The target is the addiction module toxin RelE from an unclassified Candidatus Melainabacteria.

Target sequence: MNWQIIDYKFKKEIDNLPVQCKKKYAVFKYISEHSGLKGIGGYPGFKLEQLKGNLKGVYSVRLNIAYRVLFIVNEEKKLIEIYEVSKHEYNQ

Starting nanobody, numbered sequentially along the chain: EVQLVESGGGLVQPGGSLRLSCAASGVTDDIIRVGWFRQAPGKGREFVATHIRTISVSRTNYADSVKGRFTISRDNAGNSVYLQMNSLRAEDTAVYYCLFGILRSSRGGRIEDYWGQGTQVTVSS

The predicted pose of the binder on its target:
């Protein structure tokens, strides 16, 4: 029912996101807190994916073309922990 | 400065065992991910094993080619990582690199990967 989002290590990075990305992160956090991974998966705008290989078990959502949030899910404890907040252009 | 030193490589016969070690120094931030990669001559660097340890999870992943034969482990203090390699095959011949993924407080929420210089493993009769 209620999930906890562990993001305190990234407060500065989140606060410094472009305004539209900050708004989308707030939506991500709200959905995550209420519905966990299942809720995020039902919201196509995030483009939820599970990473593979050496990052298997890490999930990714997109805030826009440039900004991504990676996170880890503990289903037993209902925790979503932010793993990385990044702006990256290596795929461009 | 973060420095990684691998050891434990060498020449071994097929079916043999080796234990690789990697010791990190200069680490003052959270070590989020540790792992082993390998590179055979003329090939790209290949994932072997990783362990991710965060506040909420502890999770290990292996490449299919090494499952059941290799075991990654980590010292309780967290600054050393090991790869126990059993039932070695000629196809395991490669330079093995350790990886530490460190969440640097000064790096804007990005995990930086640090690589060792590599240790040679040769499986040959």
């Amino acid at each position: 029912m209620n999930w906890q989002i562990i993001d305190y290590k990234f407060k500065k990075e989140i606060d410094n996101l472009p305004v539209q990305c900050k708004k989308k992160y707030a939506v991500f956090k709200y959905i995550s807190e209420h519905s966990g991974l299942k809720g995020i998966g039902g919201y196509p705008g995030f483009k939820l994916e599970q990473l593979k290989g050496n990052l298997k078990g890490v999930y990714s959502v997109r805030l826009n073309i440039a900004y991504r949030v990676l996170f880890i899910v503990n289903e037993e404890k209902k925790l979503i922990e932010i793993y990385e907040v990044s702006k990256h252009e290596y795929n461009q | 400065e973060v420095q990684l030193v691998e050891s434990g490589g060498g020449l071994v016969q097929p079916g043999g065992s080796l234990r690789l070690s990697c010791a990190a120094s200069g680490v003052t931030d959270d070590i989020i991910r540790v792992g082993w990669f390998r590179q055979a001559p003329g090939k790209g660097r290949e994932f072997v094993a990783t362990h991710i340890r965060t506040i909420s999870v502890s999770r290990t992943n292996y490449a299919d080619s090494v499952k059941g034969r290799f075991t990654i482990s980590r010292d309780n203090a967290g600054n050393s990582v090991y790869l126990q390699m059993n039932s070695l095959r000629a196809e395991d011949t490669a330079v093995y690199y350790c990886l530490f993924g460190i969440l640097r407080s000064s790096r804007g929420g990005r995990i930086e990967d640090y690589w060792g210089q590599g240790t040679q493993v040769t499986v040959s009769s």

All the structures and binding outcomes we discuss are computed predictions rather than measurements.

## Variant 1: V57->L

We begin in the binder's CDR2 with V57->L, which is predicted to destabilize the complex. Valine rests against I72 on a target strand, and with leucine the binder cannot be placed reliably. Both are hydrophobic, so the trouble may be leucine's extra length or different branching.

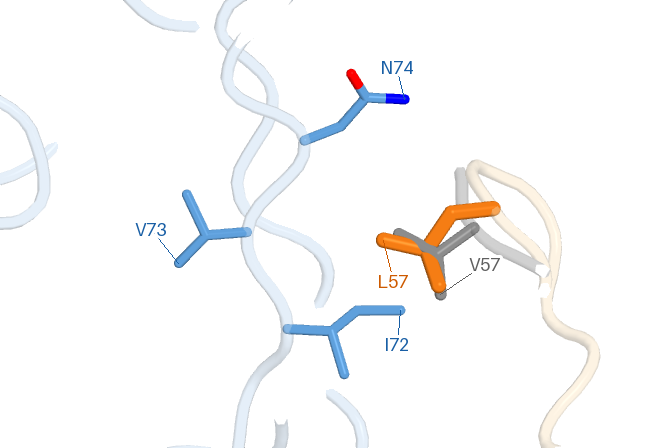
V57->L near target I72, V73 and N74, with the old side chain gray, the new one orange and the target's residues blue. Only one of the repeated predictions is pictured each time, with dashes for its possible hydrogen bonds; the text counts only contacts that most of the models share.

## Variant 2: S56->N

Next door, S56->N also has a destabilizing predicted effect. Serine lies against target L79 and E81, hydrogen-bonds to E81 through its side chain, and to N74 and E81 through its backbone. Asparagine keeps the backbone bond and its contact with E81 but loses the rest. A small hydroxyl probably reaches that carboxylate at a better angle than a longer amide can.

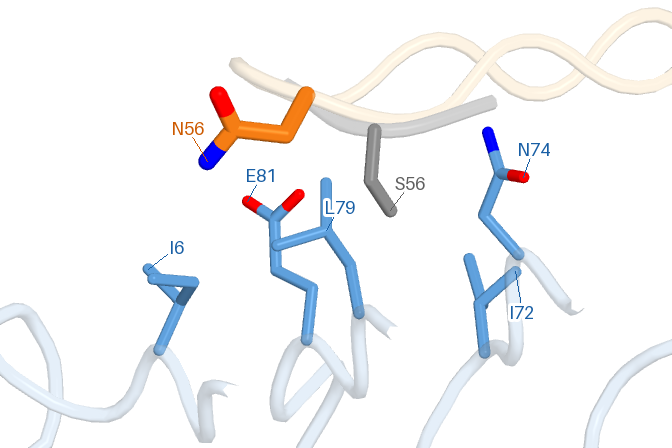
S56->N with target N74, L79 and E81.

## Variant 3: G109->R

In CDR3, G109->R leaves the predicted stability about unchanged. Glycine's backbone hydrogen-bonds to target E13 and to the backbone of V85. Arginine gives up those bonds, instead bonding to the backbone of target K9 and leaning on F10 and E13. The exchange appears to be even, and we keep the starting design.

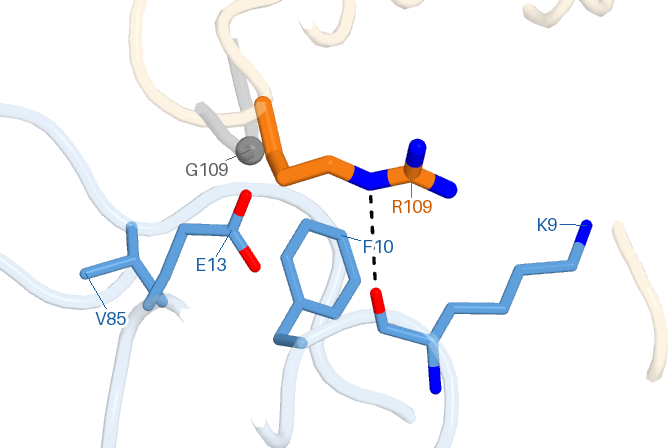
G109->R with target K9, F10, E13 and V85.

## Variant 4: T54->H

Back in CDR2, T54->H is predicted to destabilize the complex severely. Threonine hydrogen-bonds to target E81 and touches Y83, whereas histidine yields no trustworthy model of the complex. Its ring may be too bulky to take over the hydroxyl's role.

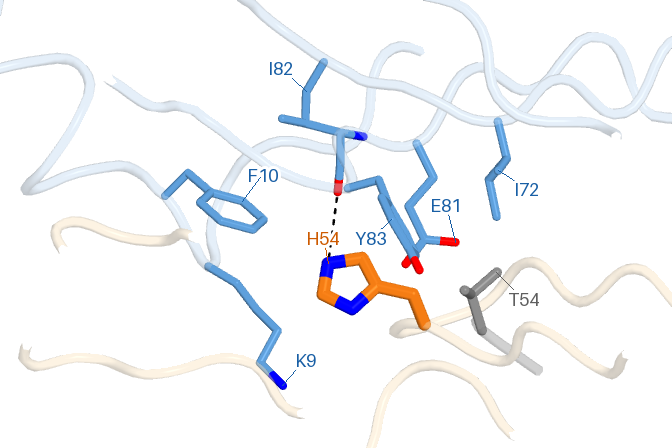
T54->H with target E81, I82 and Y83.

## Variant 5: G109->P

With G109->P in CDR3, we expect a less stable complex. The binder's position becomes uncertain, so we cannot follow glycine's bonds to target E13 and V85. Since arginine is tolerated here, simply having a side chain is unlikely to be the problem. More plausibly, proline restricts the loop's shape and removes a backbone hydrogen-bond donor.

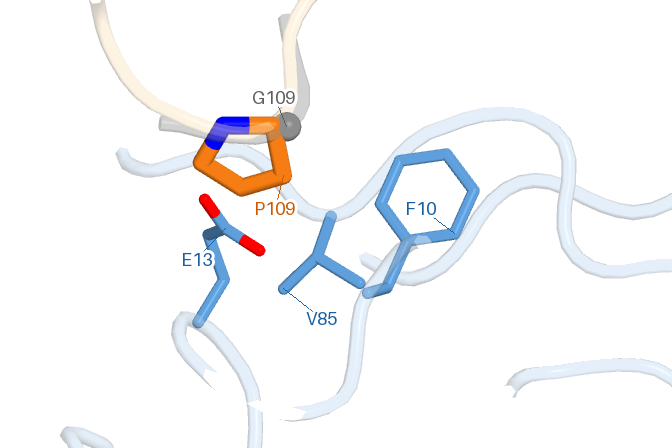
G109->P with target F10, E13 and V85.

## Variant 6: I55->L

The CDR2 edit I55->L is predicted to destabilize the complex. Isoleucine sits against target I6, Y8 and E81. Leucine retains I6 and the backbone hydrogen bond to E81, but no longer nestles against Y8 or E81. These side chains are isomers, which suggests that shape matters on this patch as well as hydrophobicity.

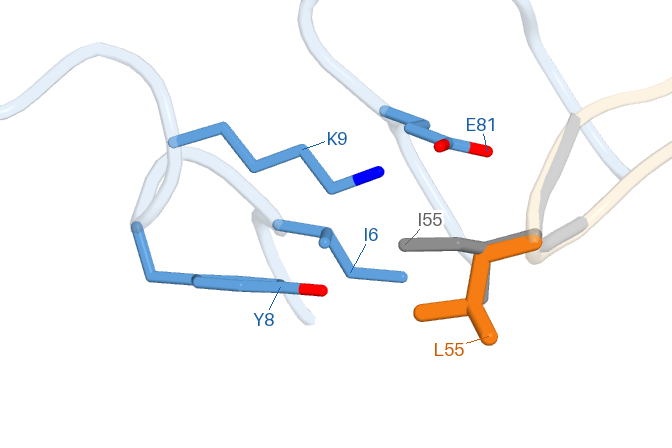
I55->L with target I6, Y8 and E81.

## Variant 7: I111->V

Trimming a CDR3 side chain with I111->V is predicted to stabilize the complex. Valine preserves the contact with target Y83 and adds a backbone hydrogen bond to E84, although binder I55 loses touch with target E81. The shorter side chain may let the loop settle closer to the strand. This becomes the best design so far, and we build on it.

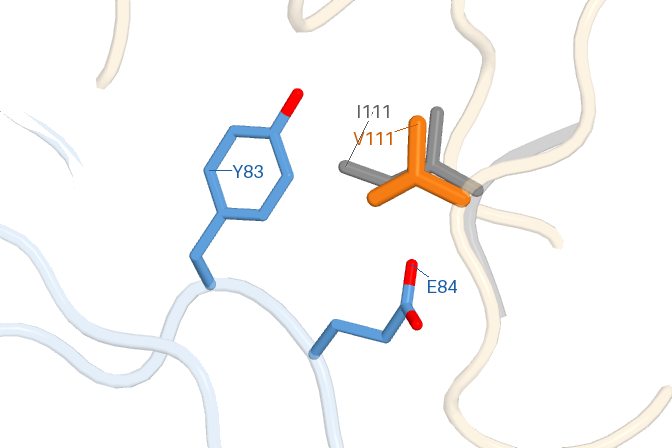
I111->V with target Y83 and E84.

## Variant 8: I52->A

Shortening a CDR2 side chain with I52->A brings a large predicted destabilization. Isoleucine only grazes target N54, V58, I72 and Y83, yet with alanine no dependable binding arrangement emerges. Such light contacts do not explain so large an effect. Perhaps isoleucine fills space that supports the shape of CDR2.

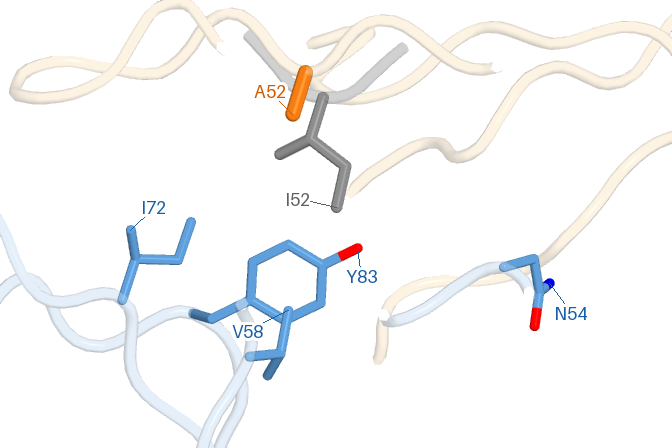
I52->A with target N54, V58, I72 and Y83.

## Variant 9: I52->F

Going larger with I52->F is also predicted to destabilize the complex, though less severely. The ring makes firmer contact with target V58 and Y83, while at target E81, binder I55 regains contact and binder T54 stops pressing against it. Closer contact is evidently not enough. Taken with alanine, this suggests a space suited to a medium-sized hydrophobic residue.

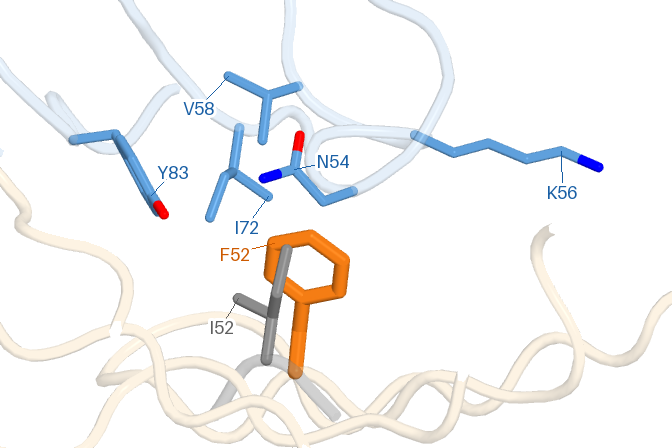
I52->F with target N54, V58, I72 and Y83.

## Variant 10: V111->K

V111->K, in CDR3, comes out as destabilizing in the prediction. Lysine still touches target Y83 and forms a salt bridge with E84, but valine's backbone bond to E84 disappears. So do binder G109's bonds to target E13 and V85. The new charge pair seems a poor trade for the backbone bonding that holds this loop.

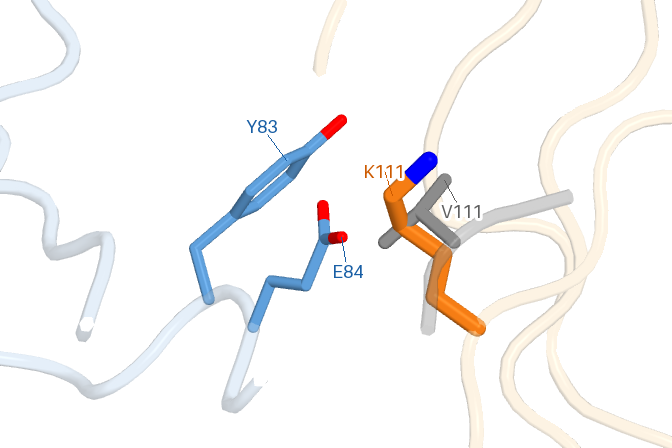
V111->K with target Y83 and E84.

## Variant 11: T50->V

At the start of CDR2, T50->V is predicted to make the complex more stable. Threonine touches N54 in a target loop and hydrogen-bonds to its backbone; valine keeps the contact without the bond. Elsewhere, binder R110 gains a salt bridge with target E89, and binder I55 replaces T54 in pressing against target E81.

Replacing a hydroxyl with a methyl may suit a sheltered spot, where a polar group pays to shed water, though the distant changes could also contribute. The best design so far now carries T50->V/I111->V.

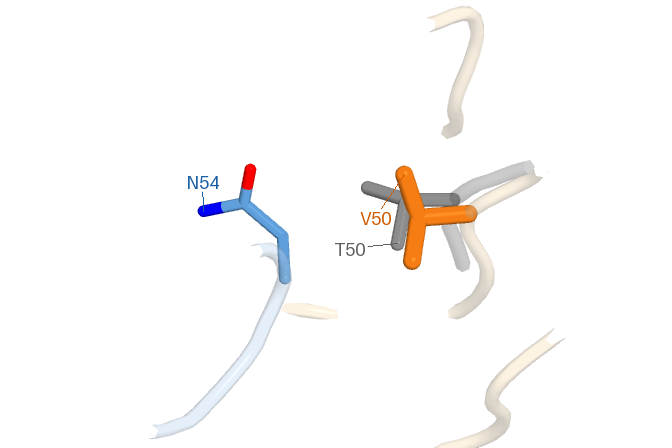
T50->V with target N54.

## Variant 12: R59->E

Reversing a CDR2 charge with R59->E is predicted to destabilize the complex sharply. Arginine donates a hydrogen bond to the backbone of target V73, and with glutamate the modelled placement is unreliable. Glutamate is shorter and cannot donate to a backbone carbonyl, so it probably removes an anchor.

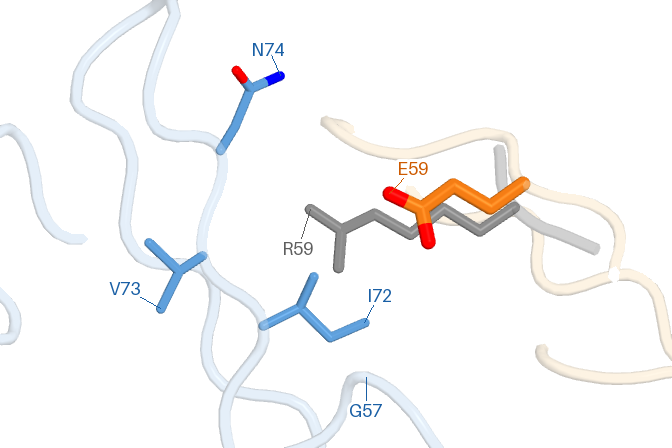
R59->E with target G57, I72, V73 and N74.

## Variant 13: I32->F

In CDR1, I32->F makes essentially no difference to predicted stability. Either side chain lies against target Y83. Binder T54 gains contact with Y83 and framework N61 bonds to the backbone of target N54, while binder R110 loses its salt bridge. This position seems to accept either hydrophobic shape, and isoleucine stays.

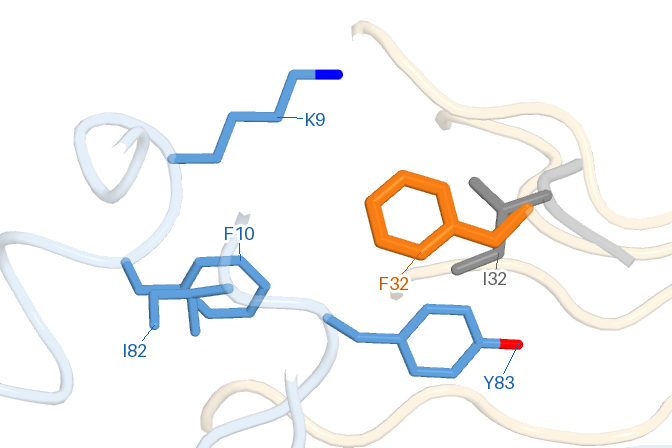
I32->F with target K9, F10, I82 and Y83.

## Variant 14: R110->P

The prediction for R110->P, in CDR3, is a destabilized complex. Proline touches target E84 but cannot replace arginine's salt bridge with E89. Despite some new contacts elsewhere, binder G109 loses its backbone bond to target V85, and binder R33 its bond to target N54. The previous variant loses the salt bridge at no net cost, so a distorted loop may be the better explanation.

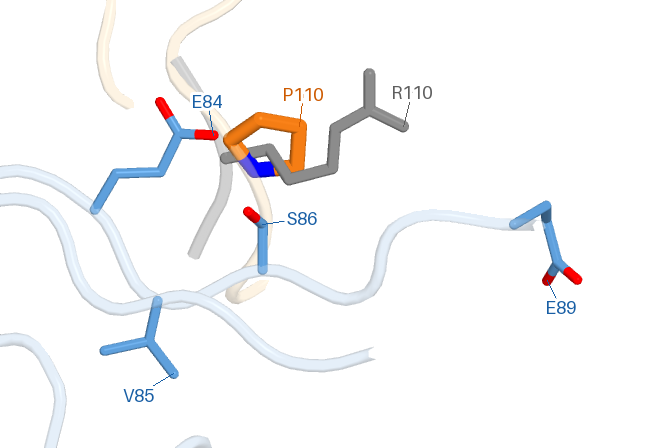
R110->P with target E84, V85, S86 and E89.

## Variant 15: S56->W

Returning to CDR2, we find S56->W predicted to destabilize the complex greatly. Tryptophan reaches target I6 and still touches L79 and E81, but serine's side-chain bond to E81 and backbone bond to N74 are gone. Binder I55 also loses its side-chain contacts with target I6 and E81, as though crowded out. Asparagine forfeits the same serine bonds, which supports a need for a small hydroxyl here.

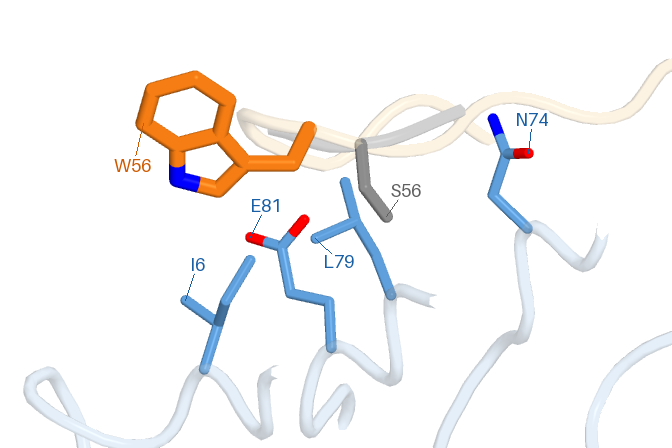
S56->W with target I6, N74, L79 and E81.

## Variant 16: R107->S

The CDR3 edit R107->S is predicted to stabilize the complex. Neither residue makes a lasting contact with the target, though nearby binder R110 now lies against target E84. The contacts offer little explanation; removing a long, charged side chain may help the loop settle. We carry this edit forward.

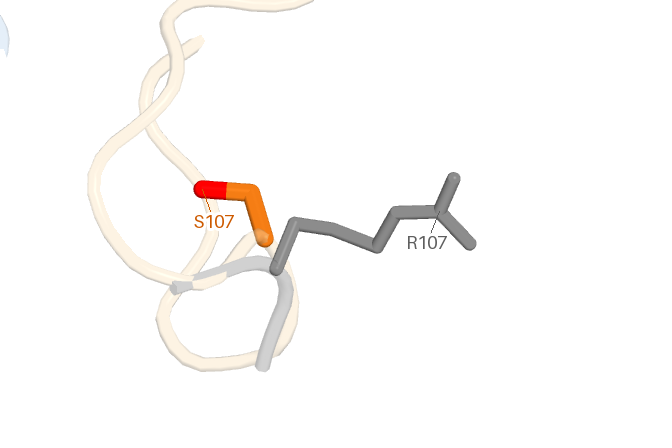
R107->S, with no target residue close enough to be drawn.

## What this target wants

The best design overall carries T50->V/R107->S/I111->V. It is predicted to form a much more stable complex than the starting nanobody, and its interface is modelled with confidence.

Final sequence: EVQLVESGGGLVQPGGSLRLSCAASGVTDDIIRVGWFRQAPGKGREFVAVHIRTISVSRTNYADSVKGRFTISRDNAGNSVYLQMNSLRAEDTAVYYCLFGILRSSSGGRVEDYWGQGTQVTVSS

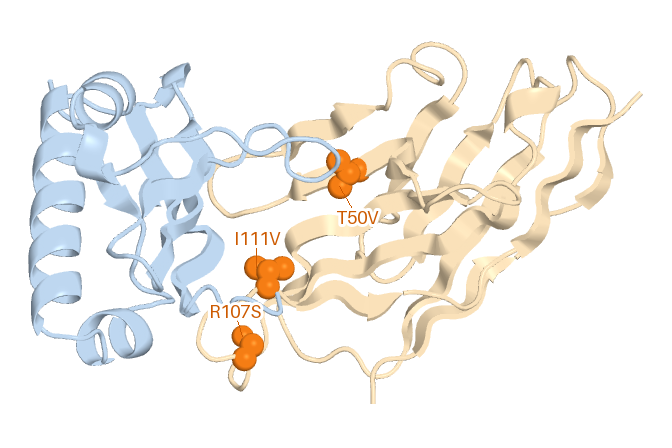
The whole final complex, with the target pale blue, the binder pale orange and the side chains changed by T50->V/R107->S/I111->V as orange spheres.

The predictions favor a close fit to the target strand running from E81 through V85. In CDR2, that means small hydroxyl residues, T54 and S56, bonding to target E81. Around them, branched hydrophobic residues suit the binder: I55 against target I6 and Y8, V57 against I72, V50 against N54, and a medium-sized I52. Binder R59 supplies a long donor for the backbone of target V73.

In CDR3, the predictions favor backbone bonds from binder G109 and a compact V111 to target V85 and E84, with R110 alongside and serine at 107. Target Y83 takes hydrophobic contacts from binder V111 and from position 32, where isoleucine or phenylalanine serves. Binder D30, R33, F37, F47, N61 and L103 also contact the target, but no variant tests them.

What the predictions disfavor is extra bulk or altered branching at binder positions 54 to 57, alanine or phenylalanine at 52, an acid at 59, proline at 109 or 110, and a salt bridge at 111 gained at the expense of backbone bonds.